Q: What chemical problem does this site pose? The target is a Fusobacterium protein containing an RNA polymerase alpha subunit C-terminal domain.

Its sequence is: MKIKDLNLSPKSYSCLKKAGYTTLEKLKKANVNDLFLIEGLDKRSFDEILKKLKDYGINLKNLEIF

The starting design, an 84-residue minibinder, is: SMREEVRELLRAPPDEENVDEIERLVEEIVERFPDDEKLGRKLAELRRLRDRGPKSEEERKELAEVLSEIKFIVIKLVLKEEAQ

A model of the two together, with the target as the first chain:
Amino acid sequence: MKIKDLNLSPKSYSCLKKAGYTTLEKLKKANVNDLFLIEGLDKRSFDEILKKLKDYGINLKNLEIF
Amino acid sequence: SMREEVRELLRAPPDEENVDEIERLVEEIVERFPDDEKLGRKLAELRRLRDRGPKSEEERKELAEVLSEIKFIVIKLVLKEEAQ
Repeated sequence: MKIKDLNLSPKSYSCLKKAGYTTLEKLKKANVNDLFLIEGLDKRSFDEILKKLKDYGINLKNLEIF
Repeated sequence: SMREEVRELLRAPPDEENVDEIERLVEEIVERFPDDEKLGRKLAELRRLRDRGPKSEEERKELAEVLSEIKFIVIKLVLKEEAQ
């Protein structure tokens, strides 16, 4: 499933595409820290992405920060 | 250390009761990332809300949102530094 099919905001889509997350299969393998590292991603887009993944039954692995 | 300071920031709820503690921790972190314009703008926004005191439900929501955005920016900066 391609990321463009997730109906994300233009900002979220652009950030994911630039970071190489072009398919849901690639994105679901990321951990939460990987999303924080996406260049240009703001809090609203970060929350949108996590919520959309949750709507598809996907919860990214959450690594402890420090 | 920076690691412990960020952990304390993450544990502190983004609400009115913790604003002074959160601001103190953020000021220490800003000294480590002085060139980040987004963090500087949000700290200034936090200070304005703190100095005025949130007096309405809308202002309390605004304070919580600003605190949450600051936490997001700090996490991003620290993780980016550690990934280097």

A: The site mixes oily side chains with charged ones and exposed loop backbone, so a binder must cover hydrophobic surface without leaving polar groups buried and unpaired. At the start, the binder's fourth helix lies across the region around target Phe36, while its first helix meets the target's terminal Phe66. All structures and binding outcomes here are computed predictions, not measurements. Each mutant is built on, and compared with, the working design, meaning the best so far.

Q: What happens with E27R, S68G, K76R and V78T?

A: This mutant outperforms the start in silico and becomes the working design. On binder helix 4, Gly68 gives up most of the serine's contact with target Lys43, and Thr78 meets target Phe66 as the valine does. Lys76 rests on target Phe36 and hydrogen-bonds to the backbone of Ile38 and Leu41, whereas Arg76 bonds to the Phe36 backbone. Position 27, on helix 2, is outside the interface. Binder Leu79 gains target Leu37, but Arg7 loses its hydrogen bond to target Phe66 and Lys80 its salt bridge to target Glu39. This mixed exchange does not clearly explain the gain.

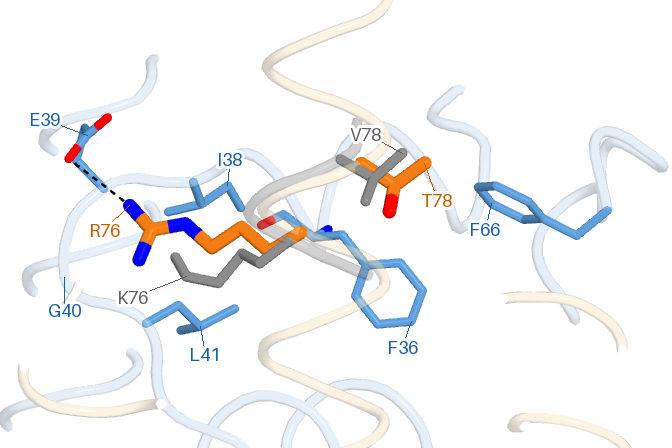
K76R and V78T near target Phe36, Ile38, Leu41 and Phe66, with old side chains gray, new ones orange and target residues blue. These views use one predicted model apiece and draw its polar contacts as dashes; a bond that most other predictions lack is treated as absent in the text.

Q: How about I73L with E82Q?

A: The pair is predicted to be neutral, so the working design stays. Both sit on helix 4, where neither isoleucine nor leucine at 73 holds a lasting target contact. Glu82 grazes target Ile65 and Phe66, and Gln82 only Ile65, so little changes.

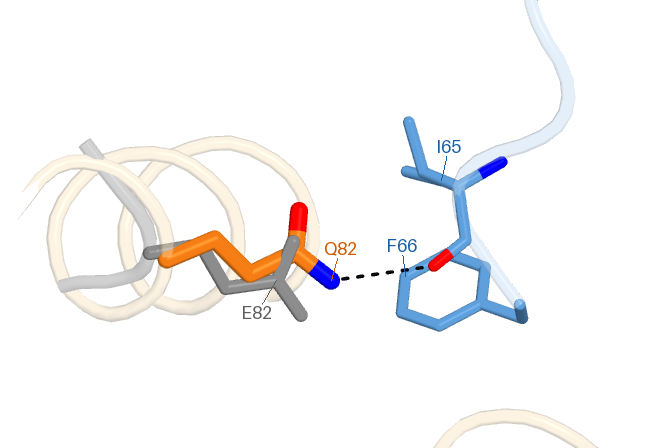
E82Q beside target Ile65 and Phe66.

Q: And F72I with R76H?

A: Predicted affinity decreases sharply, and no reliable binding arrangement emerges. In the working design, Phe72 on helix 4 nestles among target Phe36, Leu41, Asp42, Lys43 and Phe46. A smaller, branched isoleucine probably cannot fill that space, and histidine may fall short of the backbone that Arg76 reaches.

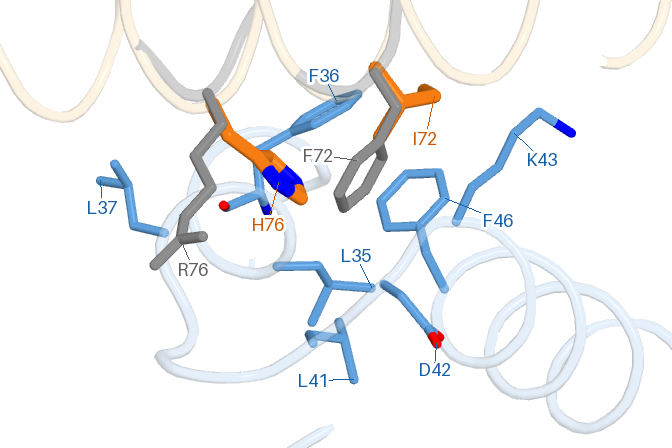
F72I and R76H overlaid on the earlier pose, with target Phe36, Leu41, Lys43 and Phe46.

Q: What do F72D and R76M do?

A: They are predicted to destabilize the complex severely, leaving its geometry uncertain. Aspartate would put a charge where the binder's ring meets target Phe36 and Phe46, and shedding water from a charge is costly. Methionine also lacks arginine's hydrogen-bond donors.

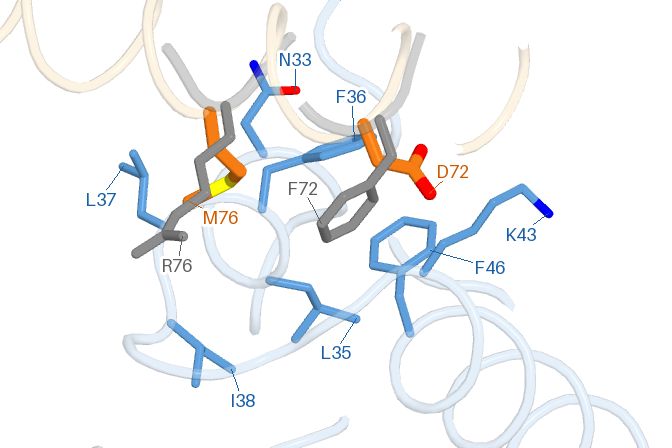
F72D and R76M placed on the earlier pose, near target Phe36, Lys43 and Phe46.

Q: What about R3Q, R7M, L79F and E82F together?

A: That mutant is predicted to bind far worse and cannot be placed with confidence. Binder Arg3 and Arg7, on helix 1, ordinarily lie against target Phe66, with Arg3 also bonding to the Ile65 backbone. Binder Leu79 fits against target Asn33, Phe36, Leu37 and Phe66, while Glu82 is marginal. New rings might crowd this patch, but the edits cannot be separated.

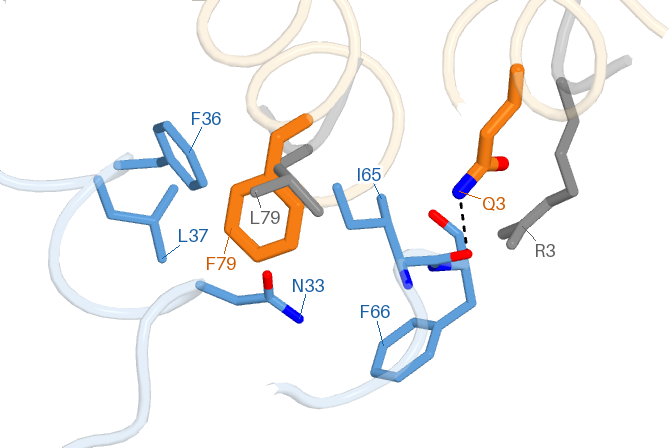
L79F and R3Q with target Asn33, Phe36, Leu37, Ile65 and Phe66.

Q: How does R76Q with L79G fare?

A: It underperforms badly in silico, with no dependable docking. Glycine removes the side chain covering target Phe36 and Leu37 and may loosen helix 4. Glutamine can donate hydrogen bonds, but is shorter than arginine and might miss the target's Phe36 backbone.

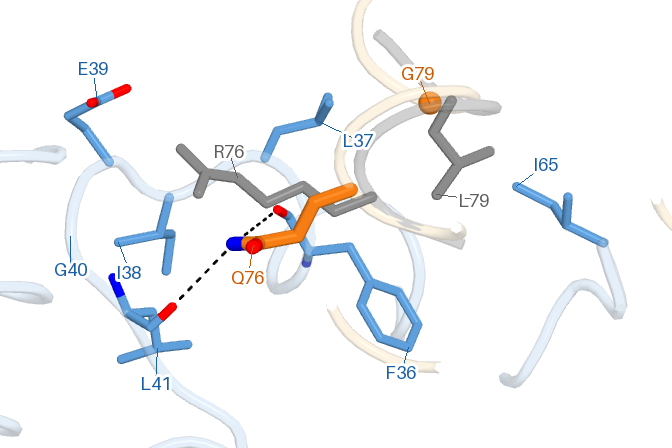
R76Q and L79G near target Phe36, Leu37, Ile38 and Ile65.

Q: Suppose the edits are F72L and L79A?

A: The combination is predicted to be strongly deleterious, and its contacts cannot be trusted. Both binder residues remain hydrophobic but shrink, and both normally touch target Phe36. Oiliness alone seems insufficient without the volume and shape to cover that ring.

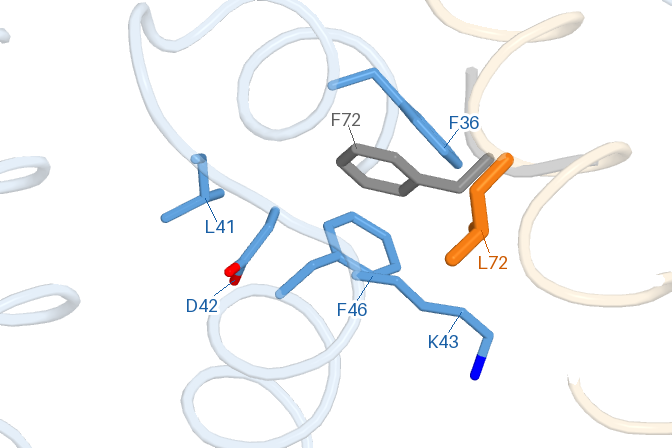
F72L superimposed on the earlier pose, among target Phe36, Leu41, Asp42, Lys43 and Phe46.

Q: What follows from V6K, G68W and R76W?

A: Predicted affinity decreases steeply, with no clear placement on the target. Lysine brings a charge to helix 1 where Val6 touches target Phe66. On helix 4, bulky tryptophans replace a glycine skimming target Lys43 and the arginine bonded to target Phe36. Either charge or crowding could be responsible.

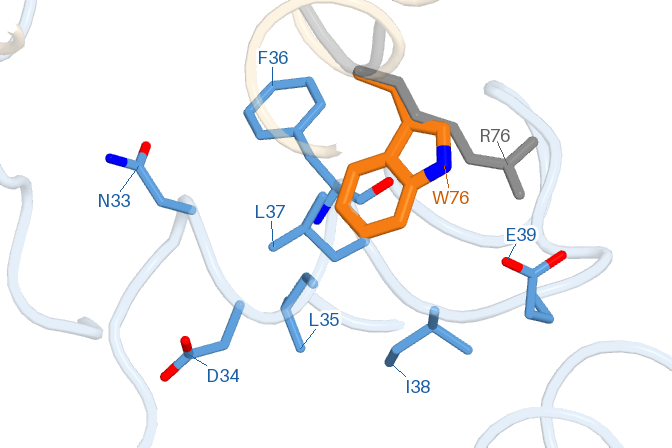
R76W set on the earlier pose, beside the target stretch from Asn33 to Glu39.

Q: And E16P, V30L and E82Q?

A: This mutant is predicted to bind better, and all three edits enter the working design. Positions 16 and 30, on helix 2, have no persistent target contact before or after, and Gln82 brushes target Ile65 and Phe66 much as glutamate does. Binder Ile75 does gain contact with target Ile65. Since E82Q is neutral alongside I73L, the helix 2 edits may help by subtly adjusting the fold, though neither is tested alone.

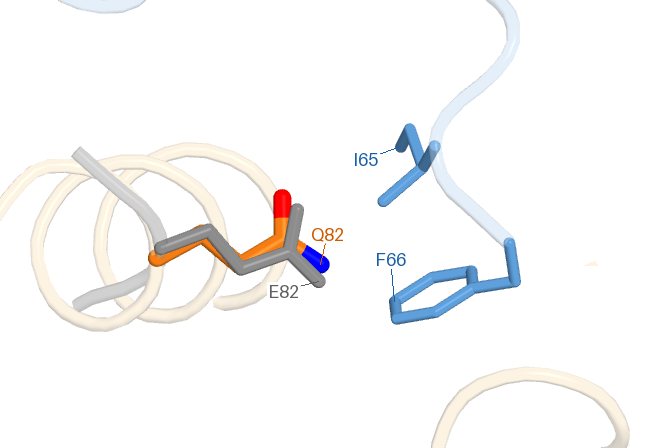
E82Q next to target Ile65 and Phe66.

Q: What is the outcome for R7E, F72Y, L77A and E81A?

A: The mutant underperforms in silico and is set aside. Tyr72 keeps most of phenylalanine's neighbors but loses target Leu41, perhaps because its hydroxyl shifts the ring. Glu7, like the arginine, only skims the target's tail, and positions 77 and 81 on helix 4 stay out of contact. Binder Ile75 trades target Ile65 for Phe66, and Arg76 gains a salt bridge to target Glu39, evidently without compensating.

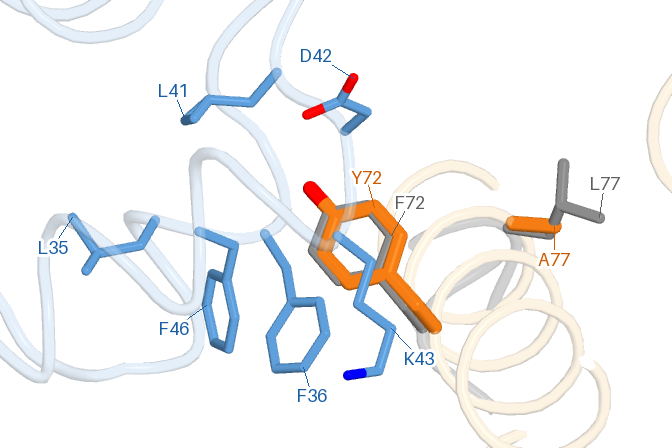
F72Y and L77A, with target Phe36, Leu41, Lys43 and Phe46.

Q: How do R3K, I75L and R76M turn out?

A: They are predicted to destabilize the complex greatly, and no convincing bound structure results. In the working design, Arg3 lies on target Phe66, Ile75 meets target Phe36, Leu63 and Ile65, and Arg76 bonds to the target backbone at Phe36 and Leu41. Methionine cannot donate those bonds, and even leucine's different branching could disturb the fit.

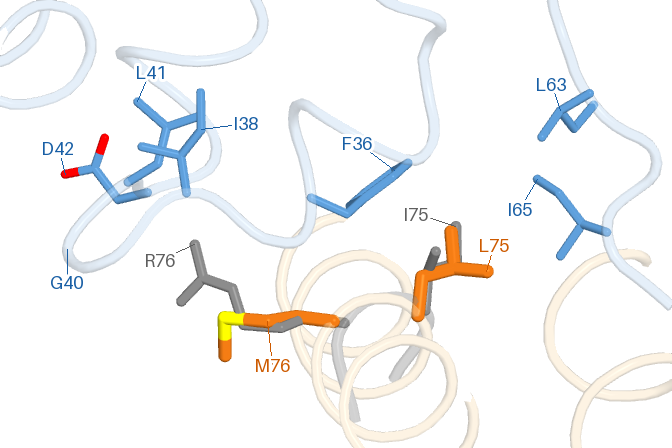
I75L and R76M near target Phe36, Leu41, Leu63 and Ile65.

Q: What about R7E with V26T?

A: Predicted affinity increases, making this the working design. Glu7 settles against target Phe66, which Arg7 only grazes, and binder Lys80 picks up target Leu37. Position 26, on helix 2, remains away from the interface. Glutamate's methylene groups may suit the ring, but either edit could be responsible. R7E also appears in the underperforming F72Y mutant, so it guarantees nothing by itself.

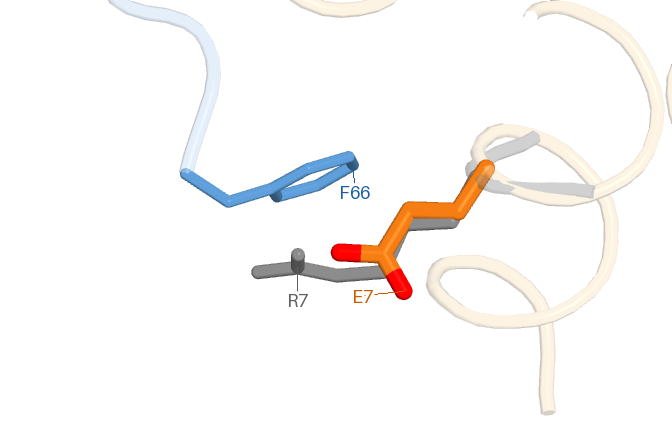
R7E beside target Phe66.

Q: And the mutant with M2L, R47K and L67I?

A: It performs about the same in silico and is not kept. These conservative swaps, on binder helices 1, 3 and 4 respectively, involve no sustained target contact in either form.

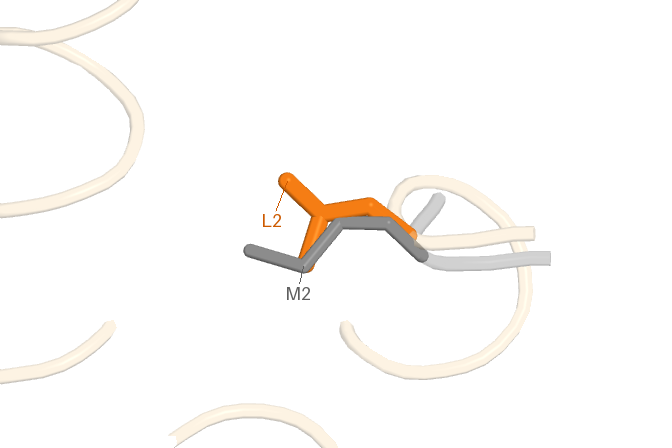
M2L, with no target residue near enough to draw.

Q: What comes of L10D, F72M, L79W and Q82L?

A: The set is predicted to be highly deleterious, leaving the binding mode unresolved. Asp10 puts a charge on helix 1 where leucine brushes target Ile65. Met72 gives up the ring beside target Phe36 and Phe46, and Trp79 may be too large for leucine's place by target Leu37. Leu82 cannot make the side-chain hydrogen bond that Gln82 now appears to offer the target's Ile65 backbone.

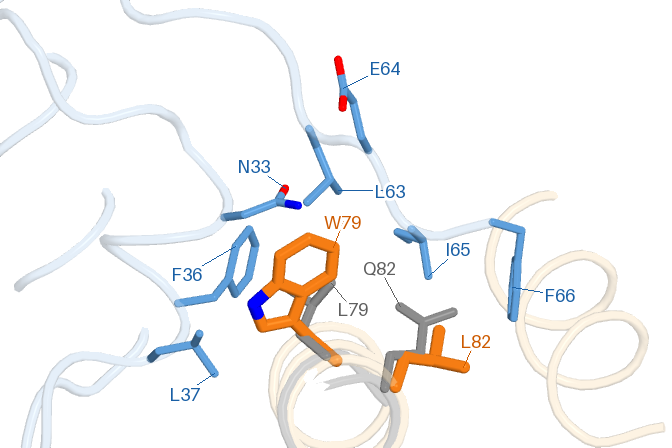
L79W and Q82L overlaid on the earlier pose, with target Asn33, Phe36, Leu37 and Ile65.

Q: How about M2L, E37K and R47K?

A: Predicted affinity is essentially unchanged, and so is the working design. Binder position 2 on helix 1 and positions 37 and 47 on helix 3 stay clear of the target, which probably explains why even a charge reversal is tolerated.

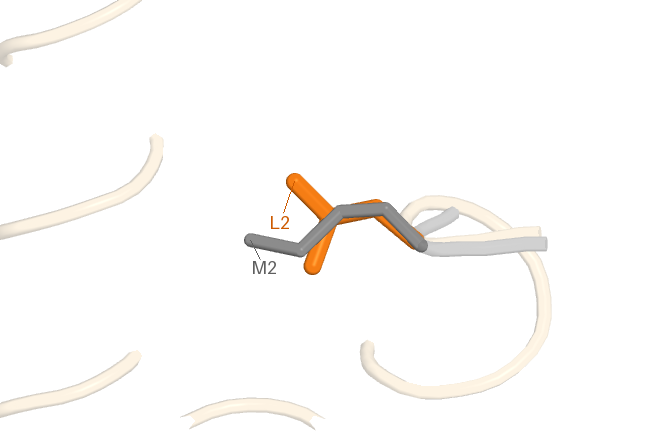
The binder's M2L edit, with no target residue in drawing range.

Q: What do E7D and F72G give?

A: This mutant is predicted to bind much worse, without a credible docked structure. Glycine would empty the space between target Phe36 and Phe46 and make helix 4 more flexible. That seems the likelier cause, although the shorter Asp7 might also lose target Phe66.

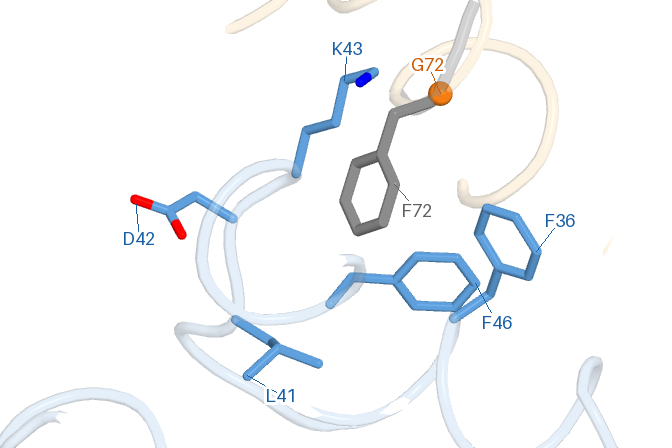
F72G placed on the earlier pose, among target Phe36, Leu41, Asp42, Lys43 and Phe46.

Q: And R3E with L79P?

A: It underperforms by a wide margin in silico, and its position on the target is uncertain. Proline lacks the backbone hydrogen a helix needs, and would forfeit much of leucine's reach toward target Asn33, Phe36, Leu37 and Ile65. Glu3 also reverses a charge next to target Phe66.

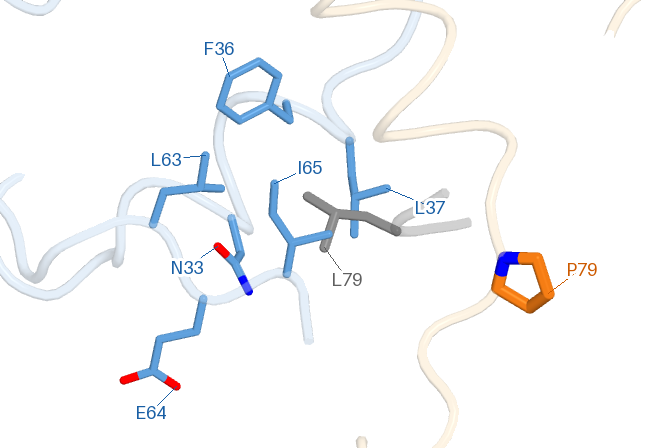
L79P superimposed on the earlier pose, near target Asn33, Phe36, Leu37 and Ile65.

Q: Which design comes out best overall?

A: The one carrying R7E, E16P, V26T, E27R, V30L, S68G, K76R, V78T and E82Q, which is predicted to bind far better than the start.

Its sequence is: SMREEVEELLRAPPDPENVDEIERLTREILERFPDDEKLGRKLAELRRLRDRGPKSEEERKELAEVLGEIKFIVIRLTLKEQAQ

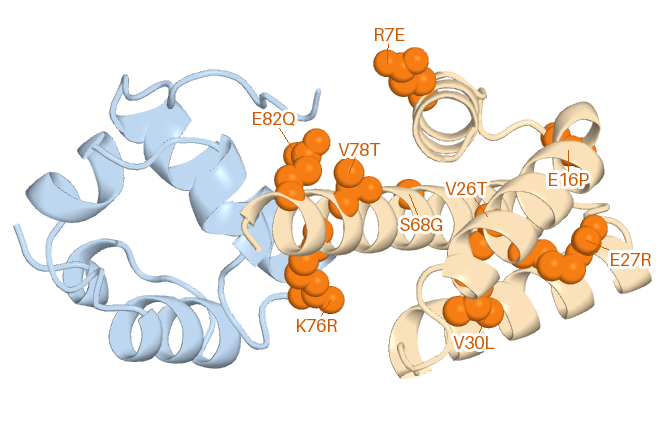
The whole final complex, with the target pale blue, the binder pale orange and side chains that differ from the start as orange spheres.

Q: What does this target want from a binder?

A: The predictions favor a closely fitted hydrophobic face on helix 4. Phe72 supplies a plain aromatic ring among target Phe36, Leu41 and Phe46. Ile75 and Leu79 supply medium-sized aliphatic groups linking target Phe36 to Ile65. Position 76 appears to suit a long hydrogen-bond donor such as arginine, which lies against target Phe36 in the final model, though its backbone bonds vary between designs.

Around that core, the favored design surrounds target Phe66 with Arg3, Val6, Glu7 and Thr78, rests Lys80 on target Leu37, and bonds Gln82 to the target's Ile65 backbone. Every improvement also includes a helix 2 edit outside the interface, so the supporting fold may matter.

The predictions disfavor shrinking or adding polarity to binder Phe72, shrinking or enlarging Leu79, putting helix breakers at either position, and replacing Arg76 with shorter or hydrophobic residues. Because the edits always come in groups, these preferences are inferred from recurring patterns.